Recognition of ParB by a designed nanobody

The target was the bacterial plasmid partition protein-like protein ParB.

Target sequence: MAHTLAVANQKGGVGKTSTTFHLAGAAARRGLRTLVIDADPQGNLTSSLGPADLAADSVGLADALSPNTDETLSDVIVQTEWEGVDLVPTTGTTLAAVQQEIASLSLGREHVMRQRLEQLGDTYELVLIDCPPSLDALSINAFTAASEVVVVTHADKYAGEGLIKLAGTMSQVRQFCARPDLRIAGIIFNAYDPNVKEQAHWYREINAAAEQMEIPVVHPPVPKRITLVECTFSGTRLDLSRDRRAADLVPIFDRHLRTLHPAS

Starting nanobody (VHH), numbered sequentially rather than by an antibody scheme: EVQLVESGGGLVQPGGSLTLSCAASGSIFSRYPMAWYRQAPGKKRELVAGINRGGNTVYMDSVKGRFTISRDNAKNSVYLQMNSLRAEDTAVYYCAAILRRGGGSETYWGQGTLVTVSS

Folding the sequences together gives this model.
């Protein structure tokens, strides 16, 4: 069975998609057979990771999740330019509508994504789900399908509130979605600058709160670097960037993936 | 191969506005992430703003709220609206198209257009 990580945030703009992108790069470097699912209706991960010739109206996650189609995940998976990394894309505008279709199901609405993933069997070793920024039907489906949830956040005063809200949603998934084993695998701090006193303060406060909640923190925090933004924007795997500064950042994501998906 | 032609640079007073344009050659413009970079004398070329093929944008911190990047795929053009210009915005501005190759990328650059912010 694939190890499935749902990458989630408490609010938009904290670097969830960039984190998913760079973790997929780490998976490629390890030679893991990896599926990445773009579950954000905005399609940002698809814009970064999808093949350059992917049509704007390509079938994708919406088609594989809709109760009104017979498409499977296998039918919609595309290869990326990264060997061993495949993608379930999100293009066009249909995923938001399909979210409403799923929410309207009388039976099994929270298990649609899990059911579709089970049909893939042992095809992939790792599945990364780039969750939507809201805590609604798609997020609940991603959490229910996931082995574990990875939280991406900034070290700021709002991160605590977001973590509490996410933990509450996960508590409901554990209680009502037949996933009593669901847990947060770790918190990744993104765009962290330890020289900014407010960030250092909230980093310590959230680490302390995470310890009390028995939620691991993934180390090291990801520094604020334009190189990371440029690579995600351009769709460039970090280790293949011509920018020498990218090389220093590669070990961070390799270590993150080793923590989240230990080597066998 | 992609060719990029910038226009719209010039001299402007602090607090003023300017619109940069970049016309791209090629029939598959809509597939490329497009960006504006700038290089001030003695400084490294730096990302100013980017817009991917899905229309999602990124901005450097110092221009966020003042600059807006947009694209018109029908005209094979990308634009940078620059408002509330400051002396530190003085630079040669370059249009860039990013082509992906084997997991990495190759950047195609225009020749640049000079923006000078001076009273």
């Amino acid at each position: 069975m694939a190890h499935t990580l749902a990458v989630a945030n408490q609010k938009g703009g904290v670097g969830k998609t960039s984190t998913t992108f760079h973790l997929a790069g780490a998976a490629a470097r390890r030679g893991l057979r990896t599926l990445v699912i773009d579950a954000d209706p905005q399609g940002n991960l698809t814009s970064s990771l999808g093949p350059a010739d992917l049509a704007a109206d390509s079938v994708g996650l919406a088609d594989a999740l809709s109760p009104n189609t017979d498409e499977t995940l296998s039918d919609v998976i595309v290869q990326t330019e990264w060997e061993g990394v495949d993608l379930v894309p999100t293009t066009g505008t249909t995923l938001a509508a399909v979210q409403q279709e799923i929410a309207s199901l009388s039976l099994g609405r929270e298990h649609v994504m899990r059911q579709r993933l089970e049909q893939l069997g042992d095809t992939y070793e790792l599945v990364l789900i780039d969750c939507p920024p809201s805590l609604d039907a798609l997020s609940i489906n991603a959490f229910t399908a996931a082995s574990e949830v990875v939280v991406v956040t900034h070290a700021d005063k709002y991160a605590g509130e977001g973590l509490i809200k996410l933990a509450g949603t996960m508590s409901q998934v554990r209680q009502f979605c037949a996933r009593p084993d669901l847990r947060i695998a770790g918190i990744i701090f993104n765009a962290y600058d330890p020289n900014v006193k407010e960030q250092a303060h909230w980093y310590r406060e959230i680490n302390a709160a995470a310890e009390q909640m028995e939620i691991p923190v993934v180390h090291p925090p990801v520094p604020k670097r334009i190189t990371l933004v440029e690579c995600t924007f351009s769709g460039t795997r970090l280790d293949l960037s011509r920018d020498r500064r990218a090389a220093d950042l590669v070990p961070i994501f390799d270590r993150h993936l080793r923590t989240l998906h230990p080597a066998s | 191969e992609v060719q990029l032609v910038e226009s719209g640079g010039g001299l402007v007073q602090p607090g003023g506005s300017l619109t940069l344009s970049c016309a791209a050659s090629g029939s598959i413009f809509s597939r490329y992430p497009m960006a504006w970079y700038r290089q001030a004398p003695g400084k490294k070329r730096e990302l100013v703003a980017g817009i991917n093929r899905g229309g999602n944008t990124v901005y450097m911190d110092s221009v966020k709220g003042r600059f807006t990047i947009s694209r018109d795929n029908a005209k094979n053009s990308v634009y940078l609206q620059m408002n509330s210009l400051r002396a530190e915005d003085t630079a040669v501005y370059y249009c860039a198209a990013i082509l992906r190759r084997g997991g990495g990328s190759e950047t195609y650059w225009g020749q640049g257009t000079l923006v000078t912010v001076s009273s």

Nothing was measured experimentally: all structures and outcomes described here are computed predictions.

The first mutant combined G54S in CDR2 with R100F, G103E and G104T in CDR3. It was predicted to bind far worse than the starting nanobody, which remained the reference (the best design so far). R100 had hydrogen-bonded to the backbone of target S48 and G50, which a phenylalanine side chain cannot do, and the backbone of binder G103 had paired with that of target R237. The mutant could not be placed reliably on the target, leaving its contacts unknown.

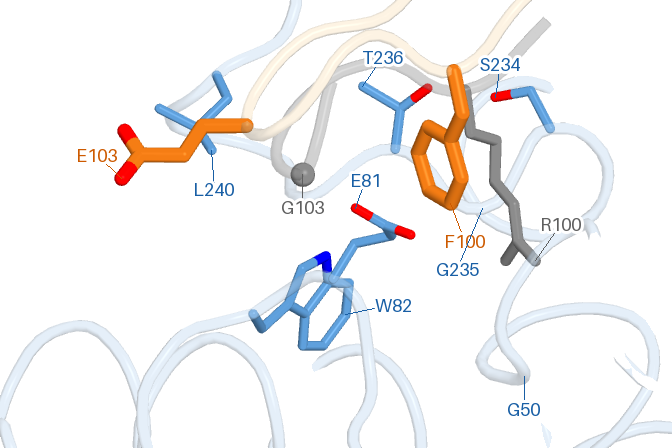
R100F and G103E near target G50, E81, W82 and S234 to T236, with old side chains gray, new ones orange and target residues blue. Each close-up shows one of several predicted models, with close polar atoms joined by dashes; the text counts only contacts that most of the models share.

N52L in CDR2, together with G104H, was expected to reduce affinity greatly. N52 had rested against target S47, whereas leucine lay against target N44 and F233. The histidine gained a hydrogen bond to the backbone of target L240, but binder R53 lost its bond to the backbone of target A52. The new contacts apparently did not make up for the disturbance to CDR2.

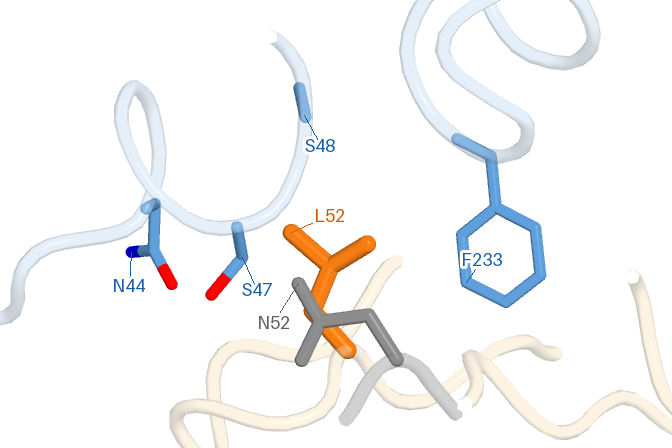
N52L among target N44, S47, S48 and F233.

A mutant carrying P33L in CDR1 and G103I was predicted to bind worse. Leucine kept proline's contact with target F233 and also reached S234. Isoleucine packed against target E81, W82 and L240 but gave up the backbone pairing with R237, while binder A35 lost contact with target F233. The added bulk may have unseated the loops.

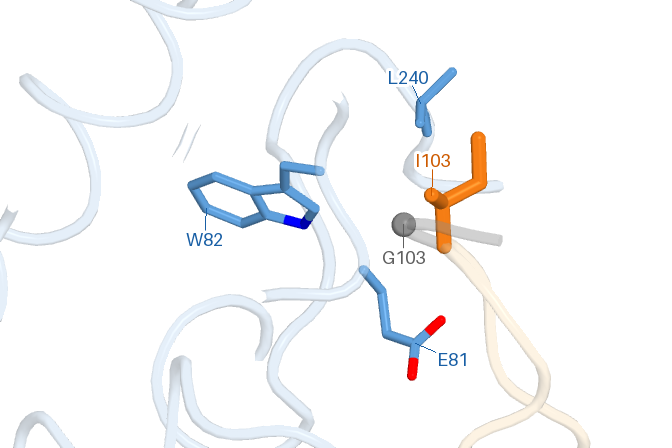
G103I beside target E81, W82 and L240.

The combination of I51M, N52S, N56R and S105G was computed to be strongly unfavorable. Arginine exchanged the hydrogen bond from binder N56 to target N44 for one to target S48, serine touched target S47 and F233, and methionine remained peripheral. Removing the hydroxyl of binder S105 cost a hydrogen bond to target T236, and binder R53 again lost its bond to target A52. No single cause could be separated out.

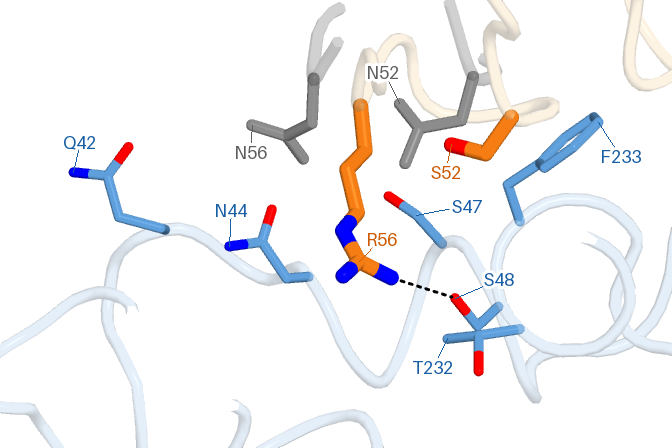
N56R and N52S near target Q42, N44, S47, S48 and F233.

N52Y with G54D was expected to enhance affinity, and this mutant became the reference. Where asparagine had simply touched target S47, tyrosine packed against S47, S48 and F233 and hydrogen-bonded to S48 and the T232 backbone. Aspartate added a hydrogen bond to target S47, which glycine had only grazed. A ring tipped with a hydroxyl plausibly suits a site where a phenylalanine adjoins serines, although either substitution could have supplied the gain.

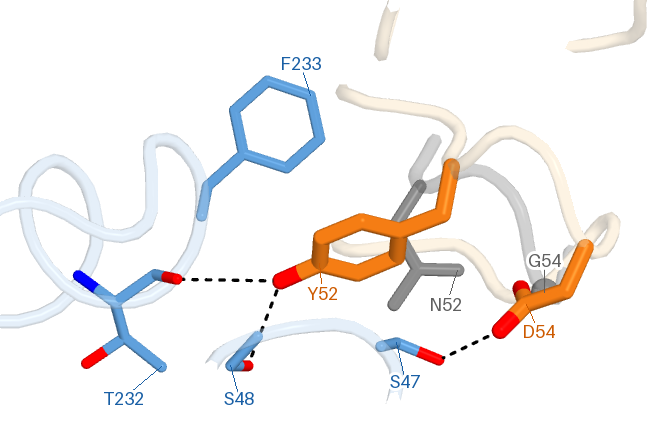
N52Y and G54D with target S47, S48, T232 and F233.

Adding P33N, R53T, N56K and R100K gave a mutant predicted to bind better, and all four were carried into the new reference. Asparagine still packed against target F233 and also hydrogen-bonded to its backbone, which proline cannot do. K56 kept a hydrogen bond to target S47 and lay against G43, giving up bonds to Q42 and N44. K100 retained arginine's bonds to the backbone of target S47, S48 and G50, though not those to F233 and S234. Threonine made no lasting contact, so the backbone bonds formed by binder R53 were dispensable in this combination.

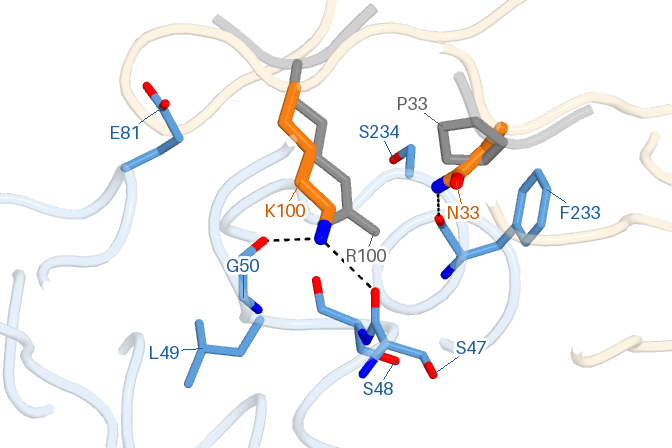
R100K and P33N near target S47 to G50, F233 and S234.

D54K and G102R together were computed to be highly unfavorable. Lysine abandoned aspartate's hydrogen bond to target S47 and leaned on target A56 instead. Arginine kept glycine's backbone bond to target E81 but formed no salt bridge with it, and neighboring binder G103 lost its pairing with target R237. Either lost bond may have mattered.

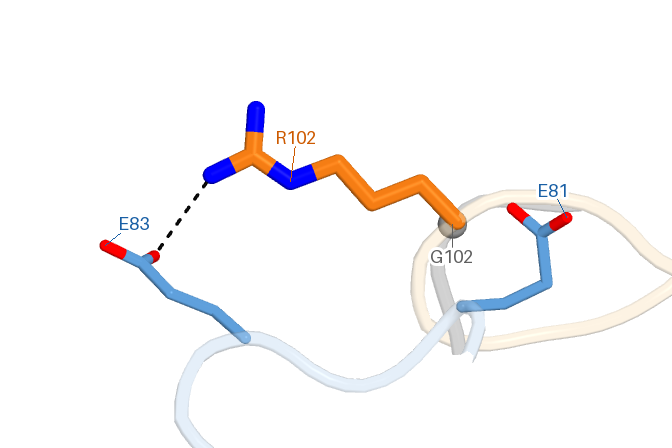
G102R beside target E81 and E83.

The mutant with Y52F, D54S, L99G and G102R was predicted to bind much worse. Phenylalanine preserved the packing against target S47 and F233 but, lacking the hydroxyl, could not bond to S48. Serine still bonded to target S47, and binder L99 had had little contact to lose. Arginine this time lost the backbone bond to target E81. The result suggested a role for the tyrosine hydroxyl, for binder G102, or for both.

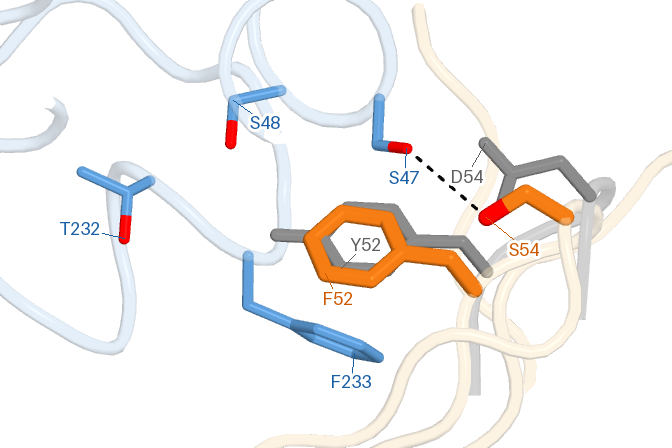
Y52F and D54S with target S47, S48, T232 and F233.

L99V with G103A left predicted affinity essentially unchanged, and the reference was kept. Valine made no persistent contact. Alanine packed against target W82 and R237 and preserved the backbone pairing with R237, although the loop's hydrogen bonds to target E81 disappeared, as did the bond from binder K100 to target S47. Position 103 thus appeared to have room for a methyl group.

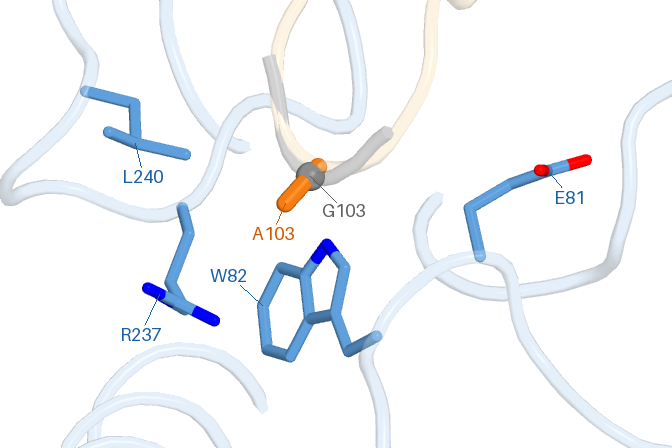
G103A among target E81, W82, R237 and L240.

A large reduction in affinity was expected from R31V, Y52Q, V58Y and K100S. No dependable model of the complex emerged. Binder R31 had been marginal, but Y52 and V58 had both packed against target F233, and serine is probably too short to replace lysine along the backbone of target S47, S48 and G50.

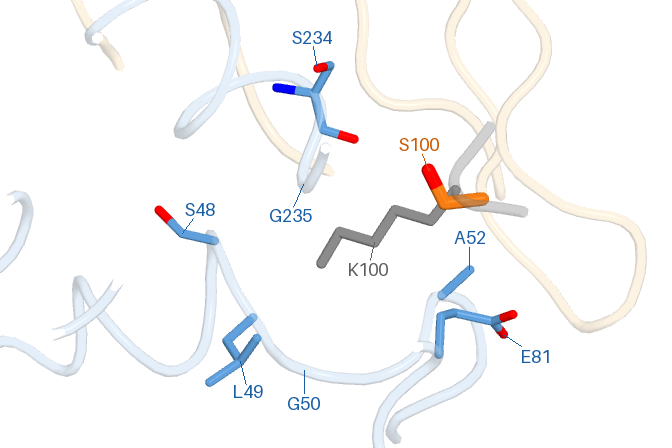
K100S, laid onto the earlier design's pose, near target S48 to G50, S234 and G235.

G50L in the binder's CDR2, paired with G104T, was predicted to bind far worse. Leucine reached target F233 and threonine bonded to the backbone of target L240, where both glycines had made only glancing contact. However, binder L47 lost its packing and backbone bond with target E230, and binder V58 came away from target F233. Filling these spaces may have displaced neighbors that already fitted.

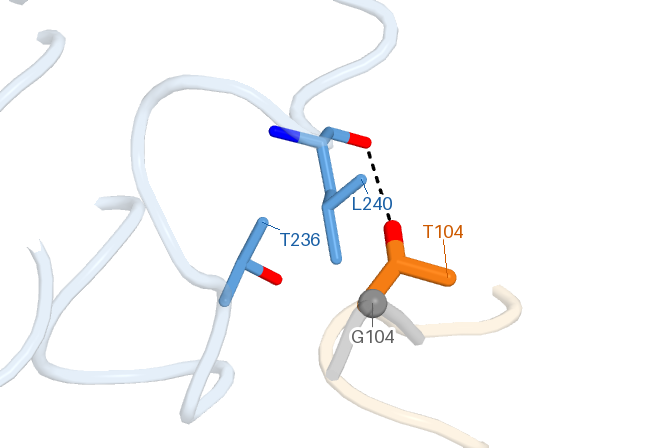
G104T beside target T236 and L240.

The set A35V, Y52I, I98V and G104Y was computed to be very unfavorable. Binder A35, Y52 and I98 had all packed against target F233, so changing them together probably spoiled the fit around that ring, even though the replacements were hydrophobic. The mutant's placement was too uncertain to confirm this.

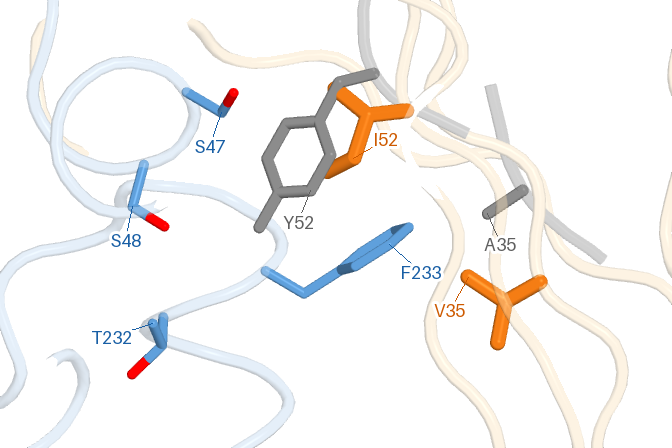
Y52I and A35V with target S47, S48, T232 and F233.

I51N, K56L, K100Y and G102N were expected to reduce affinity sharply. Again the binding geometry was unresolved. In the reference, both lysines had hydrogen-bonded to the target around S47. Leucine has no side-chain donor and tyrosine is a poor mimic of a flexible ammonium group, so loss of those bonds was a plausible cause.

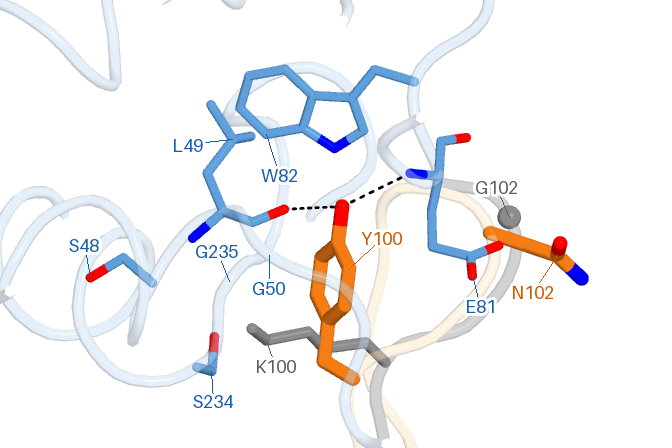
K100Y and G102N near target S48 to G50, E81, W82 and G235.

With I51Y, Y52I, R101G and G102Y, the nanobody was predicted to bind much worse. Positions 51 and 101 stayed at the margin of the interface. Isoleucine packed against target S47 and F233 without tyrosine's hydrogen bond to S48, and binder K100 also lost its bond to that serine. The backbone bonds from binder positions 102 and 103 to target E81 vanished too. Packing alone seemed unable to replace this polar network.

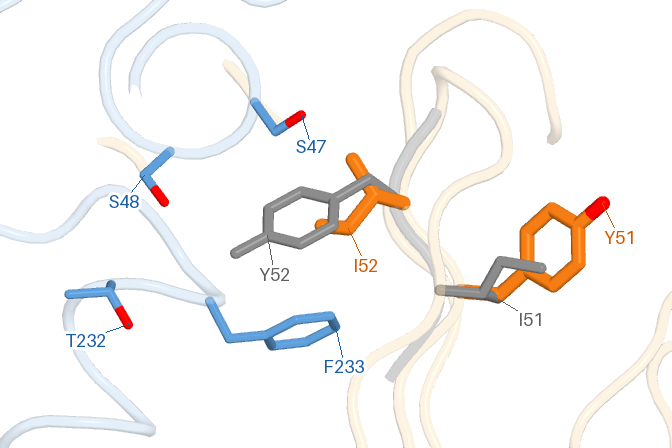
Y52I and I51Y with target S47, S48, T232 and F233.

V58L in CDR2 with S105N in CDR3 was computed to be favorable, and the mutant became the reference. Leucine, like valine, packed against target F233, perhaps more snugly given its longer reach. Asparagine kept serine's hydrogen bond to target T236, packed against S234, and engaged target R242 through both side chain and backbone. Binder L47 lost its backbone bond to target E230.

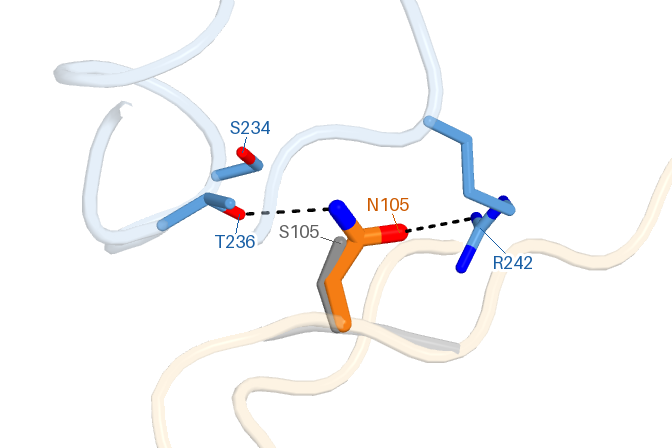
S105N among target S234, T236 and R242.

I28T and M34I, both in CDR1, were expected to have no appreciable effect on affinity and were not retained. Position 28 made no sustained contact and position 34 only brushed target F233, before and after substitution.

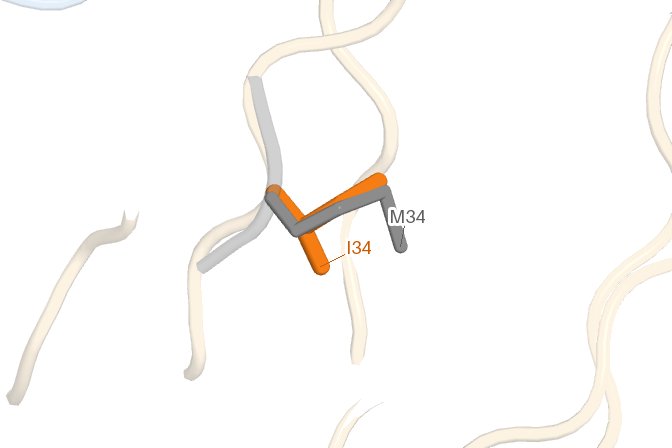
M34I, with no target residue near enough to be drawn.

R31K with the reversion N105S was predicted to bind about as well as the reference, which was kept. Lysine, like arginine, only skimmed target A52 and D53. Serine retained the hydrogen bond to target T236 and lost the contacts with S234 and R242. Those contacts therefore seemed to add little, hinting that V58L had contributed to the earlier gain, though it was never tested alone.

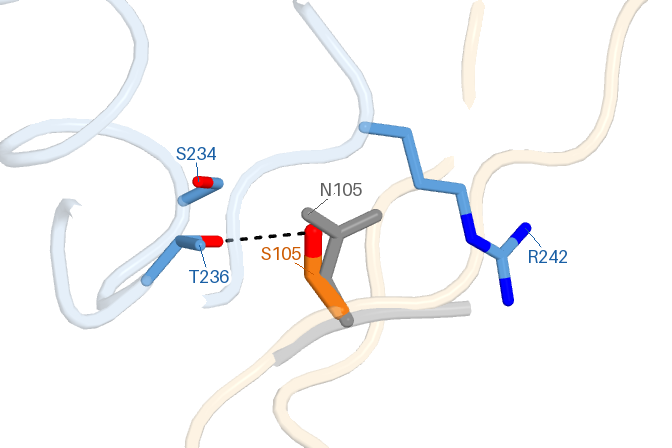
N105S among target S234, T236 and R242.

The best design overall carried P33N, N52Y, R53T, G54D, N56K, V58L, R100K and S105N. It was predicted to bind far better than the starting nanobody, and its interface was modelled with confidence.

Final sequence: EVQLVESGGGLVQPGGSLTLSCAASGSIFSRYNMAWYRQAPGKKRELVAGIYTDGKTLYMDSVKGRFTISRDNAKNSVYLQMNSLRAEDTAVYYCAAILKRGGGNETYWGQGTLVTVSS

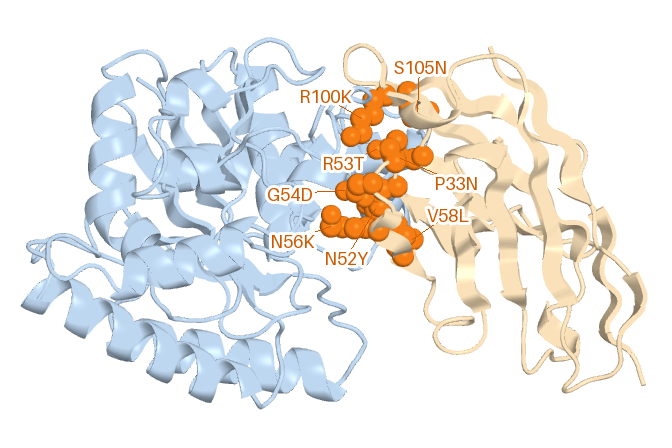
The final complex, with the target pale blue, the binder pale orange and side chains that differ from the start shown as orange spheres.

The predictions favor a binder that surrounds target F233 while hydrogen-bonding to the nearby S47 and S48. Since substitutions always came in groups, the preferences at individual positions are inferences. Around the target's ring, the favored binder residues are a small A35, aliphatic L58 and I98, and an N33 that also bonds to the target backbone. Binder Y52 links the two patches with its ring and hydroxyl. Along the target's serines, the predictions favor aspartate at binder position 54, lysine at 56 and a long, positively charged donor at 100.

Further along CDR3, they favor a small residue at 103 that preserves backbone pairing with target R237, and serine or asparagine at 105 to bond with target T236. In the framework, binder D61 forms a salt bridge with target K224, though it was never varied. The changes to avoid are those seen only in mutants predicted to bind far worse: replacing binder Y52 or D54 once in place, removing the positive charge at 100, and putting larger residues in place of binder G50, G102 or G104.